# Fitting an antibody Fv to chorismate mutase

The starting design is an antibody Fv that sits against a mostly helical face of chorismate mutase. Its heavy chain (HC) covers a hydrophobic patch and reaches two glutamates, while its light chain (LC) rests largely on charged side chains.

Target: MTSAPTPPKAKHCETMADVRREIDRLDRELVRLMAERLRYIEEAARVKQDRGTVRDEARIEDVVAKVLAEAGKVNLAPEVAEPVWRLLIERSIAHEYVKFDANKSAAE

Starting design: VH: QVQLVQSGGGVVQPGRSLKLSCLASGYTFTNHFMNWVKQRPGRGLEWIGRIFPQQGWTHYNQDFKDRFTISRDKSKNTLYLQMNSLRPEDTAVYYCARKYAGALHDWGQGTLVTVSS VL: DIQMTQSPSTLSASVGDRVTITCKASENVFMSLSWYQQKPGKAPKLLIYGASNLQTGVPSRFSGSGSGTDFTLTISSLQPDDFATYYCGQGFSSSTTFGQGTKVEVK

The two are predicted to dock like this:
């Protein structure tokens, strides 16, 4: 995949209103990306055959390792990245169970 | 096969320093959190801290942060624990351990450190 | 930090007994809970990861259950090899924290 050459930098802000405006813009982008990520979690629920495979401990650690490797490339502090992604993964697994069970009921 | 081979222990006087080593093999060293765990004689397991070897990022148990430093050498697949200003209560067996699948899956054989006045 | 509390601290049992050890986390750790066995002079050995997954090579008499904050290790029929100290550990947060241990000793 494409390597990330330089870490992103903030625009110079004159006021807290400027800062909040940029954060609000980025939060909208992040929510959109998280929604797309969740659609692929739902695809995983559709593709998996066995409920026991929804949660995969080795995969969880692999995802965290990959996230931290990427964070290193773009200067995202690990004390931010790791807790956020661990919780995101747990909420994603909870969502995947719901979708898995719904898919099985519809297919009956 | 994952192996963690420890070295560097011994008997030291209070106030001295000691550096423990943990040589890793059988997996991609940079991709897994590595941990140090302390066990005093007759006592339970006490987590010291961890490192993510790819970037060198560490997180410590508050009780150890001021005197103990975790580091690694990626080219040698080796994890280190630097222990400074040693006290008699630092007398313990020290384990390195690899985090895999959410657990401390692989453990070194342990290194005895004795701090005696 | 997430505190892990094991119960009991010491347990006397006979071969053949069903042994139950509990572990309580101070905060939700989801399923990120592991159980370890340790014998004197040896490193800890992983028994259970992800609350209920039996590690390769561990006898099926060991099982784990629970999620969130309350977890249980069960030995269905204690064997002579099972007299040891058992620890739980959480792996959800950036730190790893262990329970204080449960010594299973001969009655």

Numbering is sequential along each chain. HC Phe33, Phe52 and Trp57 gather around target Leu68, and HC Arg50 and Lys99 form salt bridges with target Glu82 and Glu61, respectively. Every structure, gain, loss and neutral result here is computed rather than measured.

## 1. HC F33Y

Problem: In which direction, if any, does HC F33Y move binding?

Solution: Downward: predicted binding deteriorates sharply. HC Phe33 lies against target Leu68, but the tyrosine design has no reliable pose. The added hydroxyl may be hard to accommodate beside this hydrophobic patch.

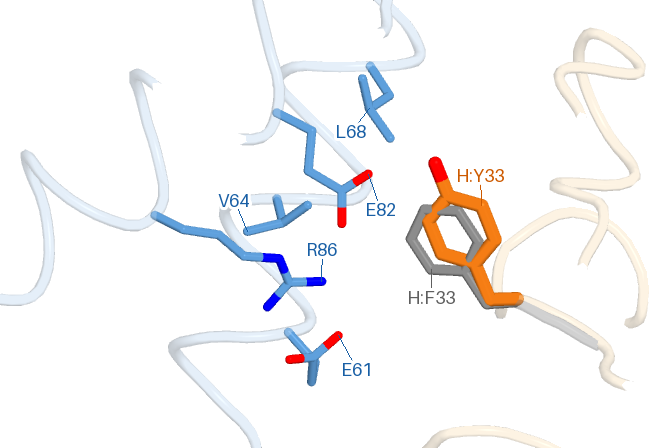
HC F33Y overlaid on the earlier pose, with the old side chain gray, the new one orange, and target residues including Leu68 and Glu82 blue. These views use one predicted model apiece and draw its polar contacts as dashes; only those that persist from model to model count as bonds in the text.

## 2. HC F52Y

Problem: Is HC F52Y a tighter or looser binder than the working design?

Solution: Looser, by prediction. HC Phe52 touches target Ala65 and Leu68, and with tyrosine the placement becomes uncertain. These nonpolar side chains offer a hydroxyl no partner, which may explain the loss.

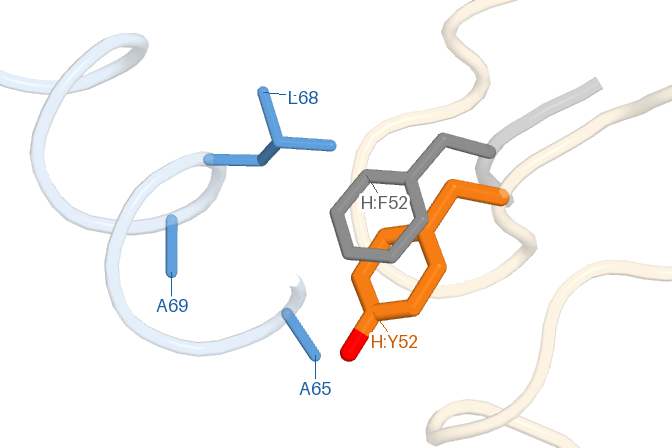
HC F52Y beside target Ala65, Leu68 and Ala69.

## 3. HC F33L/G102P and LC G50R

Problem: How does HC F33L/G102P with LC G50R change binding?

Solution: It severely erodes predicted binding. Beforehand, HC Phe33 contacts target Leu68, both glycines graze target Glu57, and HC Gly102 also brushes Glu61. No dependable pose emerges afterward, and the loss cannot be assigned to one edit.

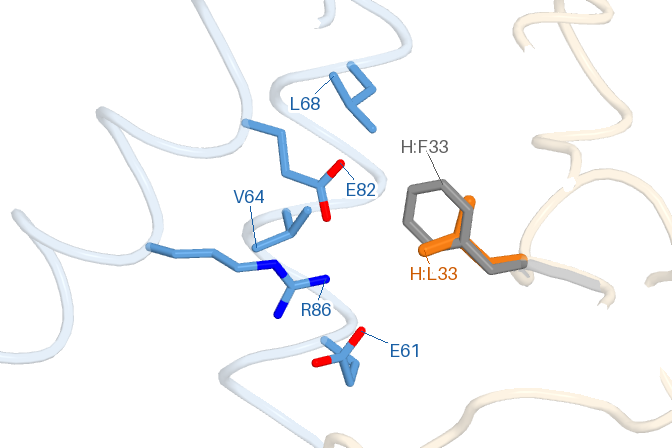
HC F33L overlaid on the earlier pose, near target Val64, Leu68 and Glu82.

## 4. HC F52L

Problem: Which way, if any, does binding shift with HC F52L?

Solution: There is no clear predicted change. HC Leu52 keeps the contact with target Leu68 and gives up Ala65, suggesting that hydrophobic character matters more here than the ring. The working design keeps phenylalanine.

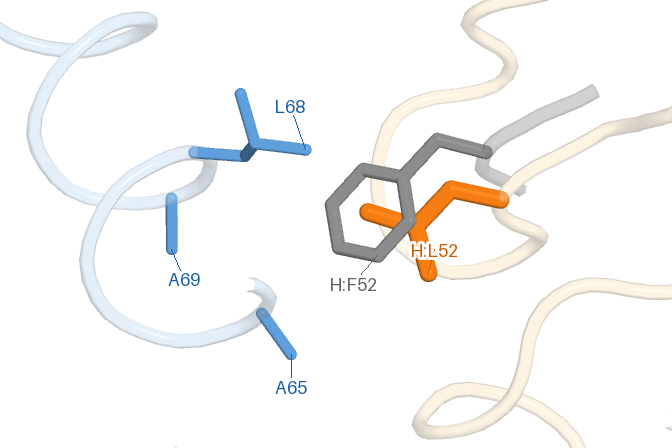
HC F52L beside target Ala65, Leu68 and Ala69.

## 5. LC F92L

Problem: Does LC F92L make a tighter or looser binder?

Solution: A looser one is predicted. LC Phe92 rests on target Arg86 and Glu90, whereas the leucine design cannot be placed reliably. A flat ring may cover these long side chains better than a branched group.

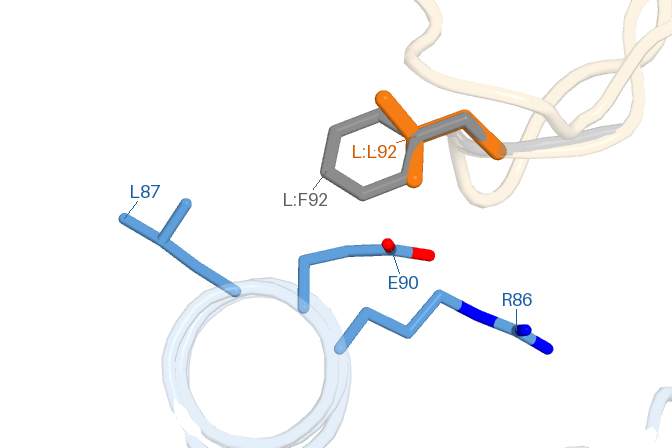
LC F92L overlaid on the earlier pose, near target Arg86, Leu87 and Glu90.

## 6. LC G91I

Problem: What does LC G91I do to binding?

Solution: It greatly erodes computed binding. LC Gly91 only skims target Arg86, and isoleucine leaves the pose unresolved. So slight a contact explains little, though the loop may need glycine's small size or flexibility.

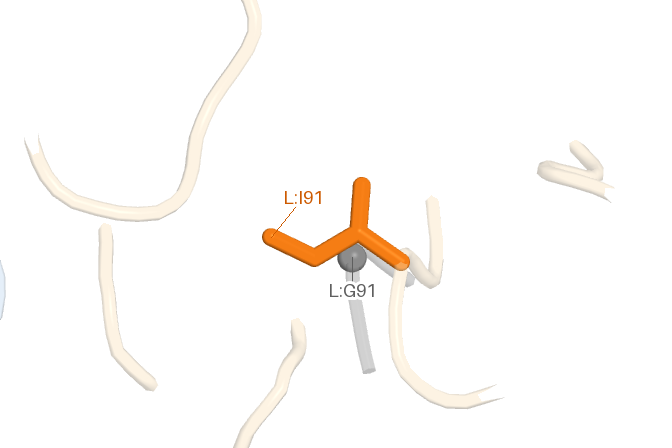
LC G91I overlaid on the earlier pose, with no target residue close enough to draw.

## 7. LC S32Y

Problem: In which direction, if any, does LC S32Y move binding?

Solution: Steeply downward, by prediction. LC Ser32 lightly touches target Arg55 and Glu90, and the tyrosine design finds no convincing pose. A rigid ring may fit poorly among these charged residues.

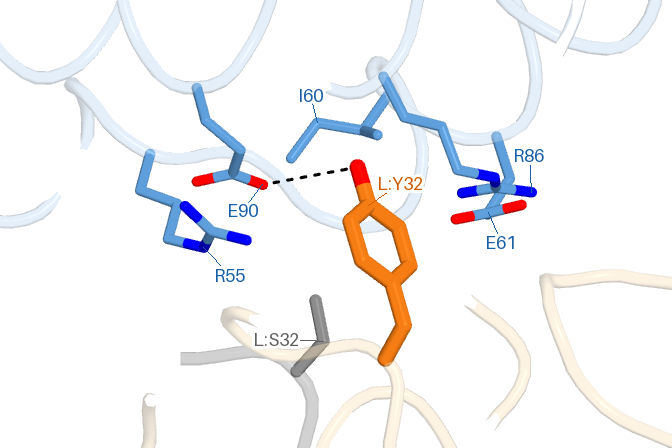
LC S32Y among target Arg55, Glu61, Arg86 and Glu90.

## 8. HC K99Y

Problem: Is HC K99Y tighter or looser than the working design?

Solution: It is predicted to be much looser. HC Lys99 lies along target Glu61 and forms a salt bridge with it. Tyrosine cannot supply that charge, a plausible reason why no clear pose remains.

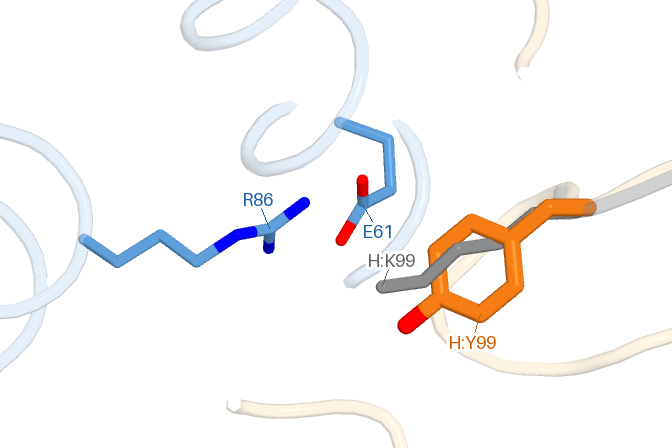
HC K99Y beside target Glu61 and Arg86.

## 9. LC G50S

Problem: How does LC G50S change binding?

Solution: It erodes predicted binding. LC Gly50 makes only glancing contact with target Glu57, and serine leaves the placement in doubt. The contacts do not show why. The working design is still the starting one.

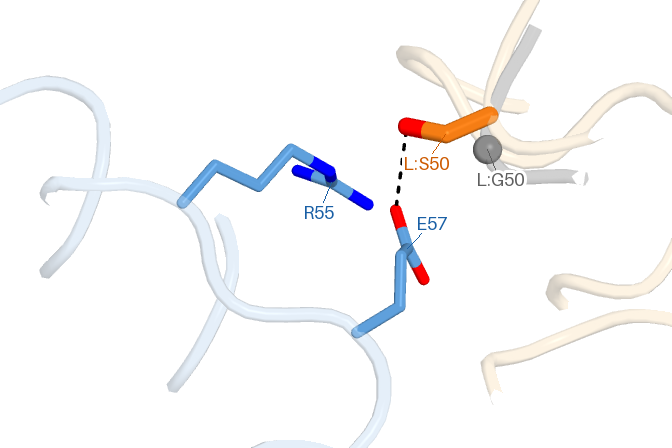
LC G50S beside target Arg55 and Glu57.

## 10. HC R50K

Problem: Which way, if any, does binding shift with HC R50K?

Solution: Upward: predicted binding improves, and the edit joins the working design. Like arginine, lysine pairs with target Glu82 while sitting near the positive target Arg86. Nearby, HC Trp57 gains contact with target Glu82 and loses Gly72. The smaller charged group may let its neighbours settle more favorably around the glutamate.

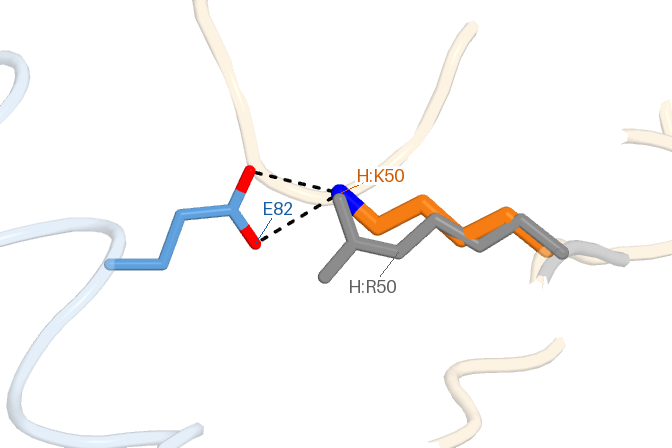
HC R50K beside target Glu82.

## 11. LC S32R

Problem: Does LC S32R make a tighter or looser binder?

Solution: A much looser one is predicted. In the working design, LC Ser32 hydrogen-bonds to target Arg55. Arginine instead touches target Ile60 and forms salt bridges with Glu57 and Glu61, but approaches the positive Arg55 and Arg86. Meanwhile, HC Lys99 loses its bridge to target Glu61, and HC Ala101 loses target Ala58. These costs may outweigh the new pairings, and serine stays.

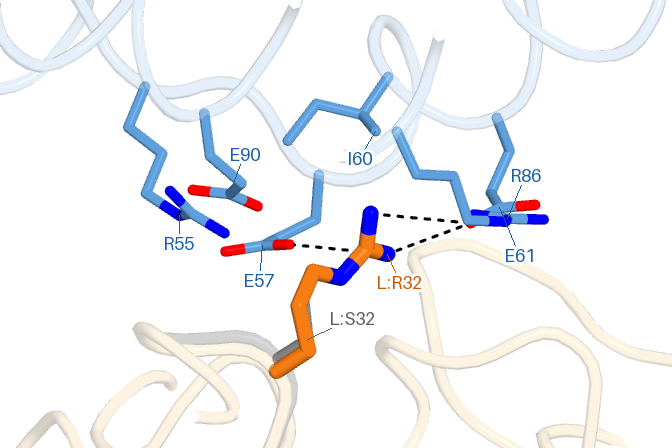
LC S32R among target Arg55, Glu57, Ile60, Glu61 and Arg86.

## 12. HC W57Y and LC S32R/F92Y

Problem: What does HC W57Y with LC S32R/F92Y do to binding?

Solution: It boosts predicted binding, and all three edits are carried forward. HC Tyr57 keeps tryptophan's contacts with target Leu68, Pro78, Glu79 and Glu82, but the hydrogen bond moves from Glu79 to Glu82. LC Tyr92 stays on target Arg86 and Glu90 while releasing Leu87. LC Arg32 makes the same contacts as in design 11, this time without the losses at HC Lys99 and Ala101. Since arginine alone fares poorly, one or both tyrosines appear to tip the balance.

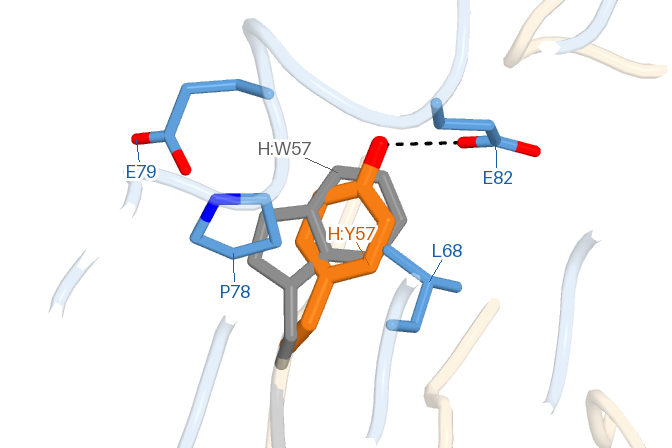
HC W57Y among target Leu68, Pro78, Glu79 and Glu82.

## 13. HC Q55I

Problem: In which direction, if any, does HC Q55I move binding?

Solution: Upward: computed binding improves, and the edit is kept. HC Gln55 touches target Pro78 and hydrogen-bonds to the backbone of Leu68, whereas isoleucine nestles against both residues. The added hydrophobic cover seems to outweigh losing that bond and the contact between HC Gln54 and target Ala69.

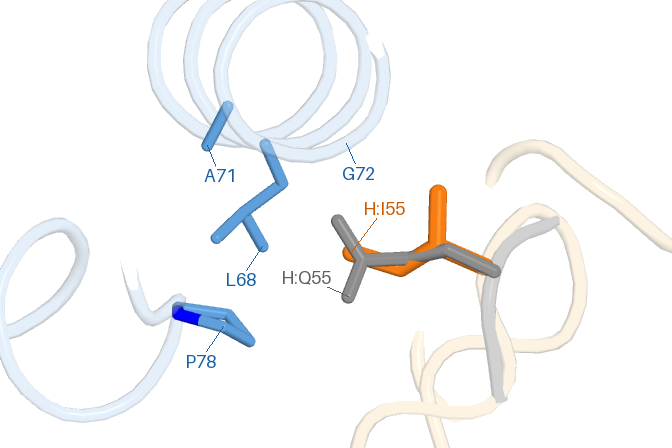
HC Q55I among target Leu68, Ala71, Gly72 and Pro78.

## 14. HC F33L/K50D and LC S94A

Problem: Is HC F33L/K50D with LC S94A tighter or looser than the working design?

Solution: Far looser, by prediction, with no trustworthy pose. All three replaced residues engage target Glu82: HC Phe33 by packing, HC Lys50 by a salt bridge and LC Ser94 by a hydrogen bond. Aspartate would probably repel that glutamate and alanine has no hydroxyl, but the individual effects are not separated.

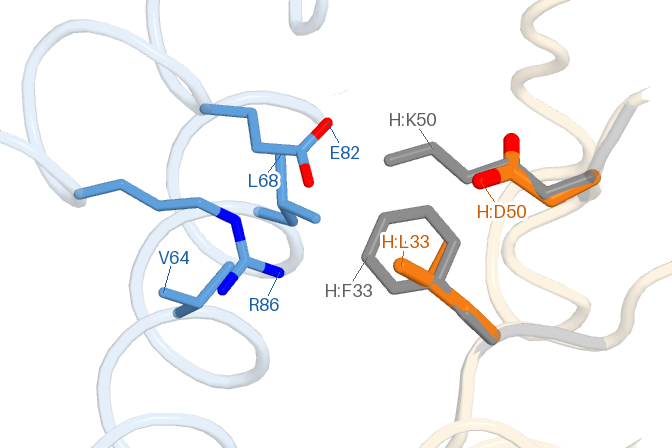
HC F33L/K50D overlaid on the earlier pose, near target Leu68, Glu82 and Arg86.

## 15. HC F52W and LC R32F/Y49W

Problem: How does HC F52W with LC R32F/Y49W change binding?

Solution: It sharply erodes predicted binding and leaves the pose uncertain. Phenylalanine cannot keep the salt bridges from LC Arg32 to target Glu57 and Glu61. The tryptophans may also crowd the sites where HC Phe52 meets target Ala65 and Leu68 and LC Tyr49 meets target Glu57. Any of the three could contribute.

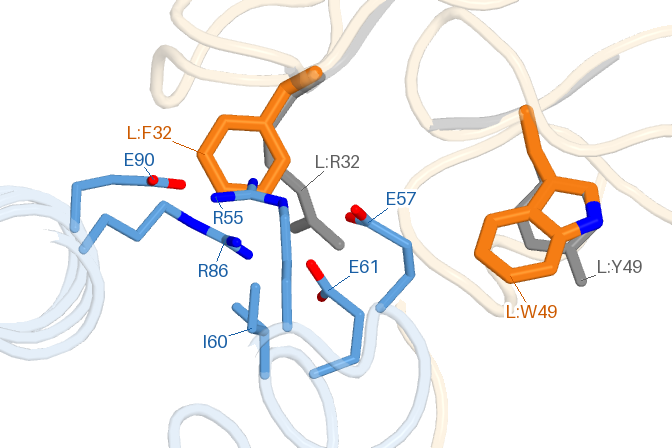
LC R32F/Y49W overlaid on the earlier pose, near target Arg55, Glu57, Ile60 and Glu61.

## 16. LC Y49R

Problem: Which way, if any, does binding shift with LC Y49R?

Solution: Downward: predicted binding deteriorates. LC Tyr49, a framework residue, leans on target Glu57, while arginine makes no lasting contact with the target. An opposite charge nearby does not guarantee a salt bridge, and tyrosine stays.

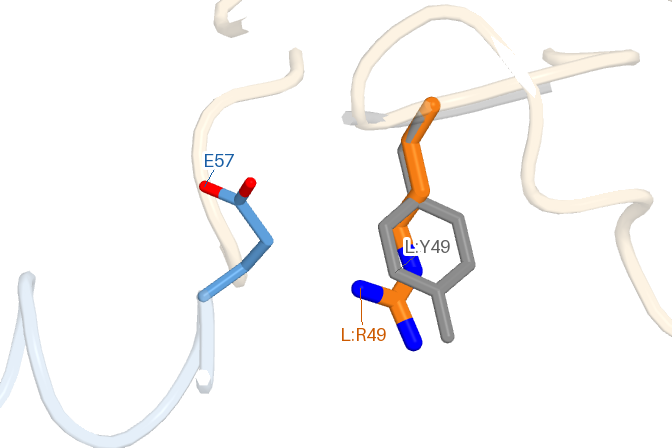
LC Y49R beside target Glu57.

## What this target wants

Design 13 is the best overall, carrying HC R50K/Q55I/W57Y and LC S32R/F92Y. Its interface is modelled with confidence, and it is predicted to bind far better than the start.

Final design: VH: QVQLVQSGGGVVQPGRSLKLSCLASGYTFTNHFMNWVKQRPGRGLEWIGKIFPQIGYTHYNQDFKDRFTISRDKSKNTLYLQMNSLRPEDTAVYYCARKYAGALHDWGQGTLVTVSS VL: DIQMTQSPSTLSASVGDRVTITCKASENVFMRLSWYQQKPGKAPKLLIYGASNLQTGVPSRFSGSGSGTDFTLTISSLQPDDFATYYCGQGYSSSTTFGQGTKVEVK

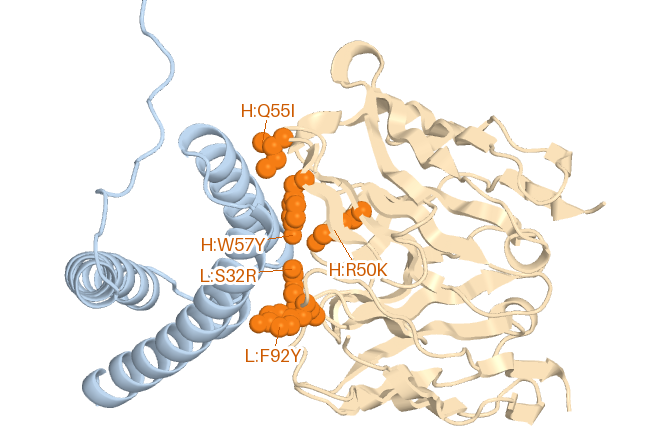
The final complex, with the target pale blue, the binder pale orange and side chains that differ from the start as orange spheres.

The predictions favor hydrophobic cover over target Leu68 and Pro78: phenylalanine at HC 33, phenylalanine or leucine at HC 52, and isoleucine at HC 55. They also favor partners for the glutamates, with HC Lys50 and LC Ser94 at target Glu82, HC Lys99 at target Glu61, and the LC Tyr49 ring on target Glu57. An aromatic ring at LC 92 suits target Arg86 and Glu90. LC Arg32 is favored only in the company of HC Tyr57 and LC Tyr92.

The predictions disfavor hydroxyls on the rings at HC 33 and 52, a ring at LC 32, larger residues in place of LC Gly50 or Gly91, and edits that sacrifice an existing salt bridge.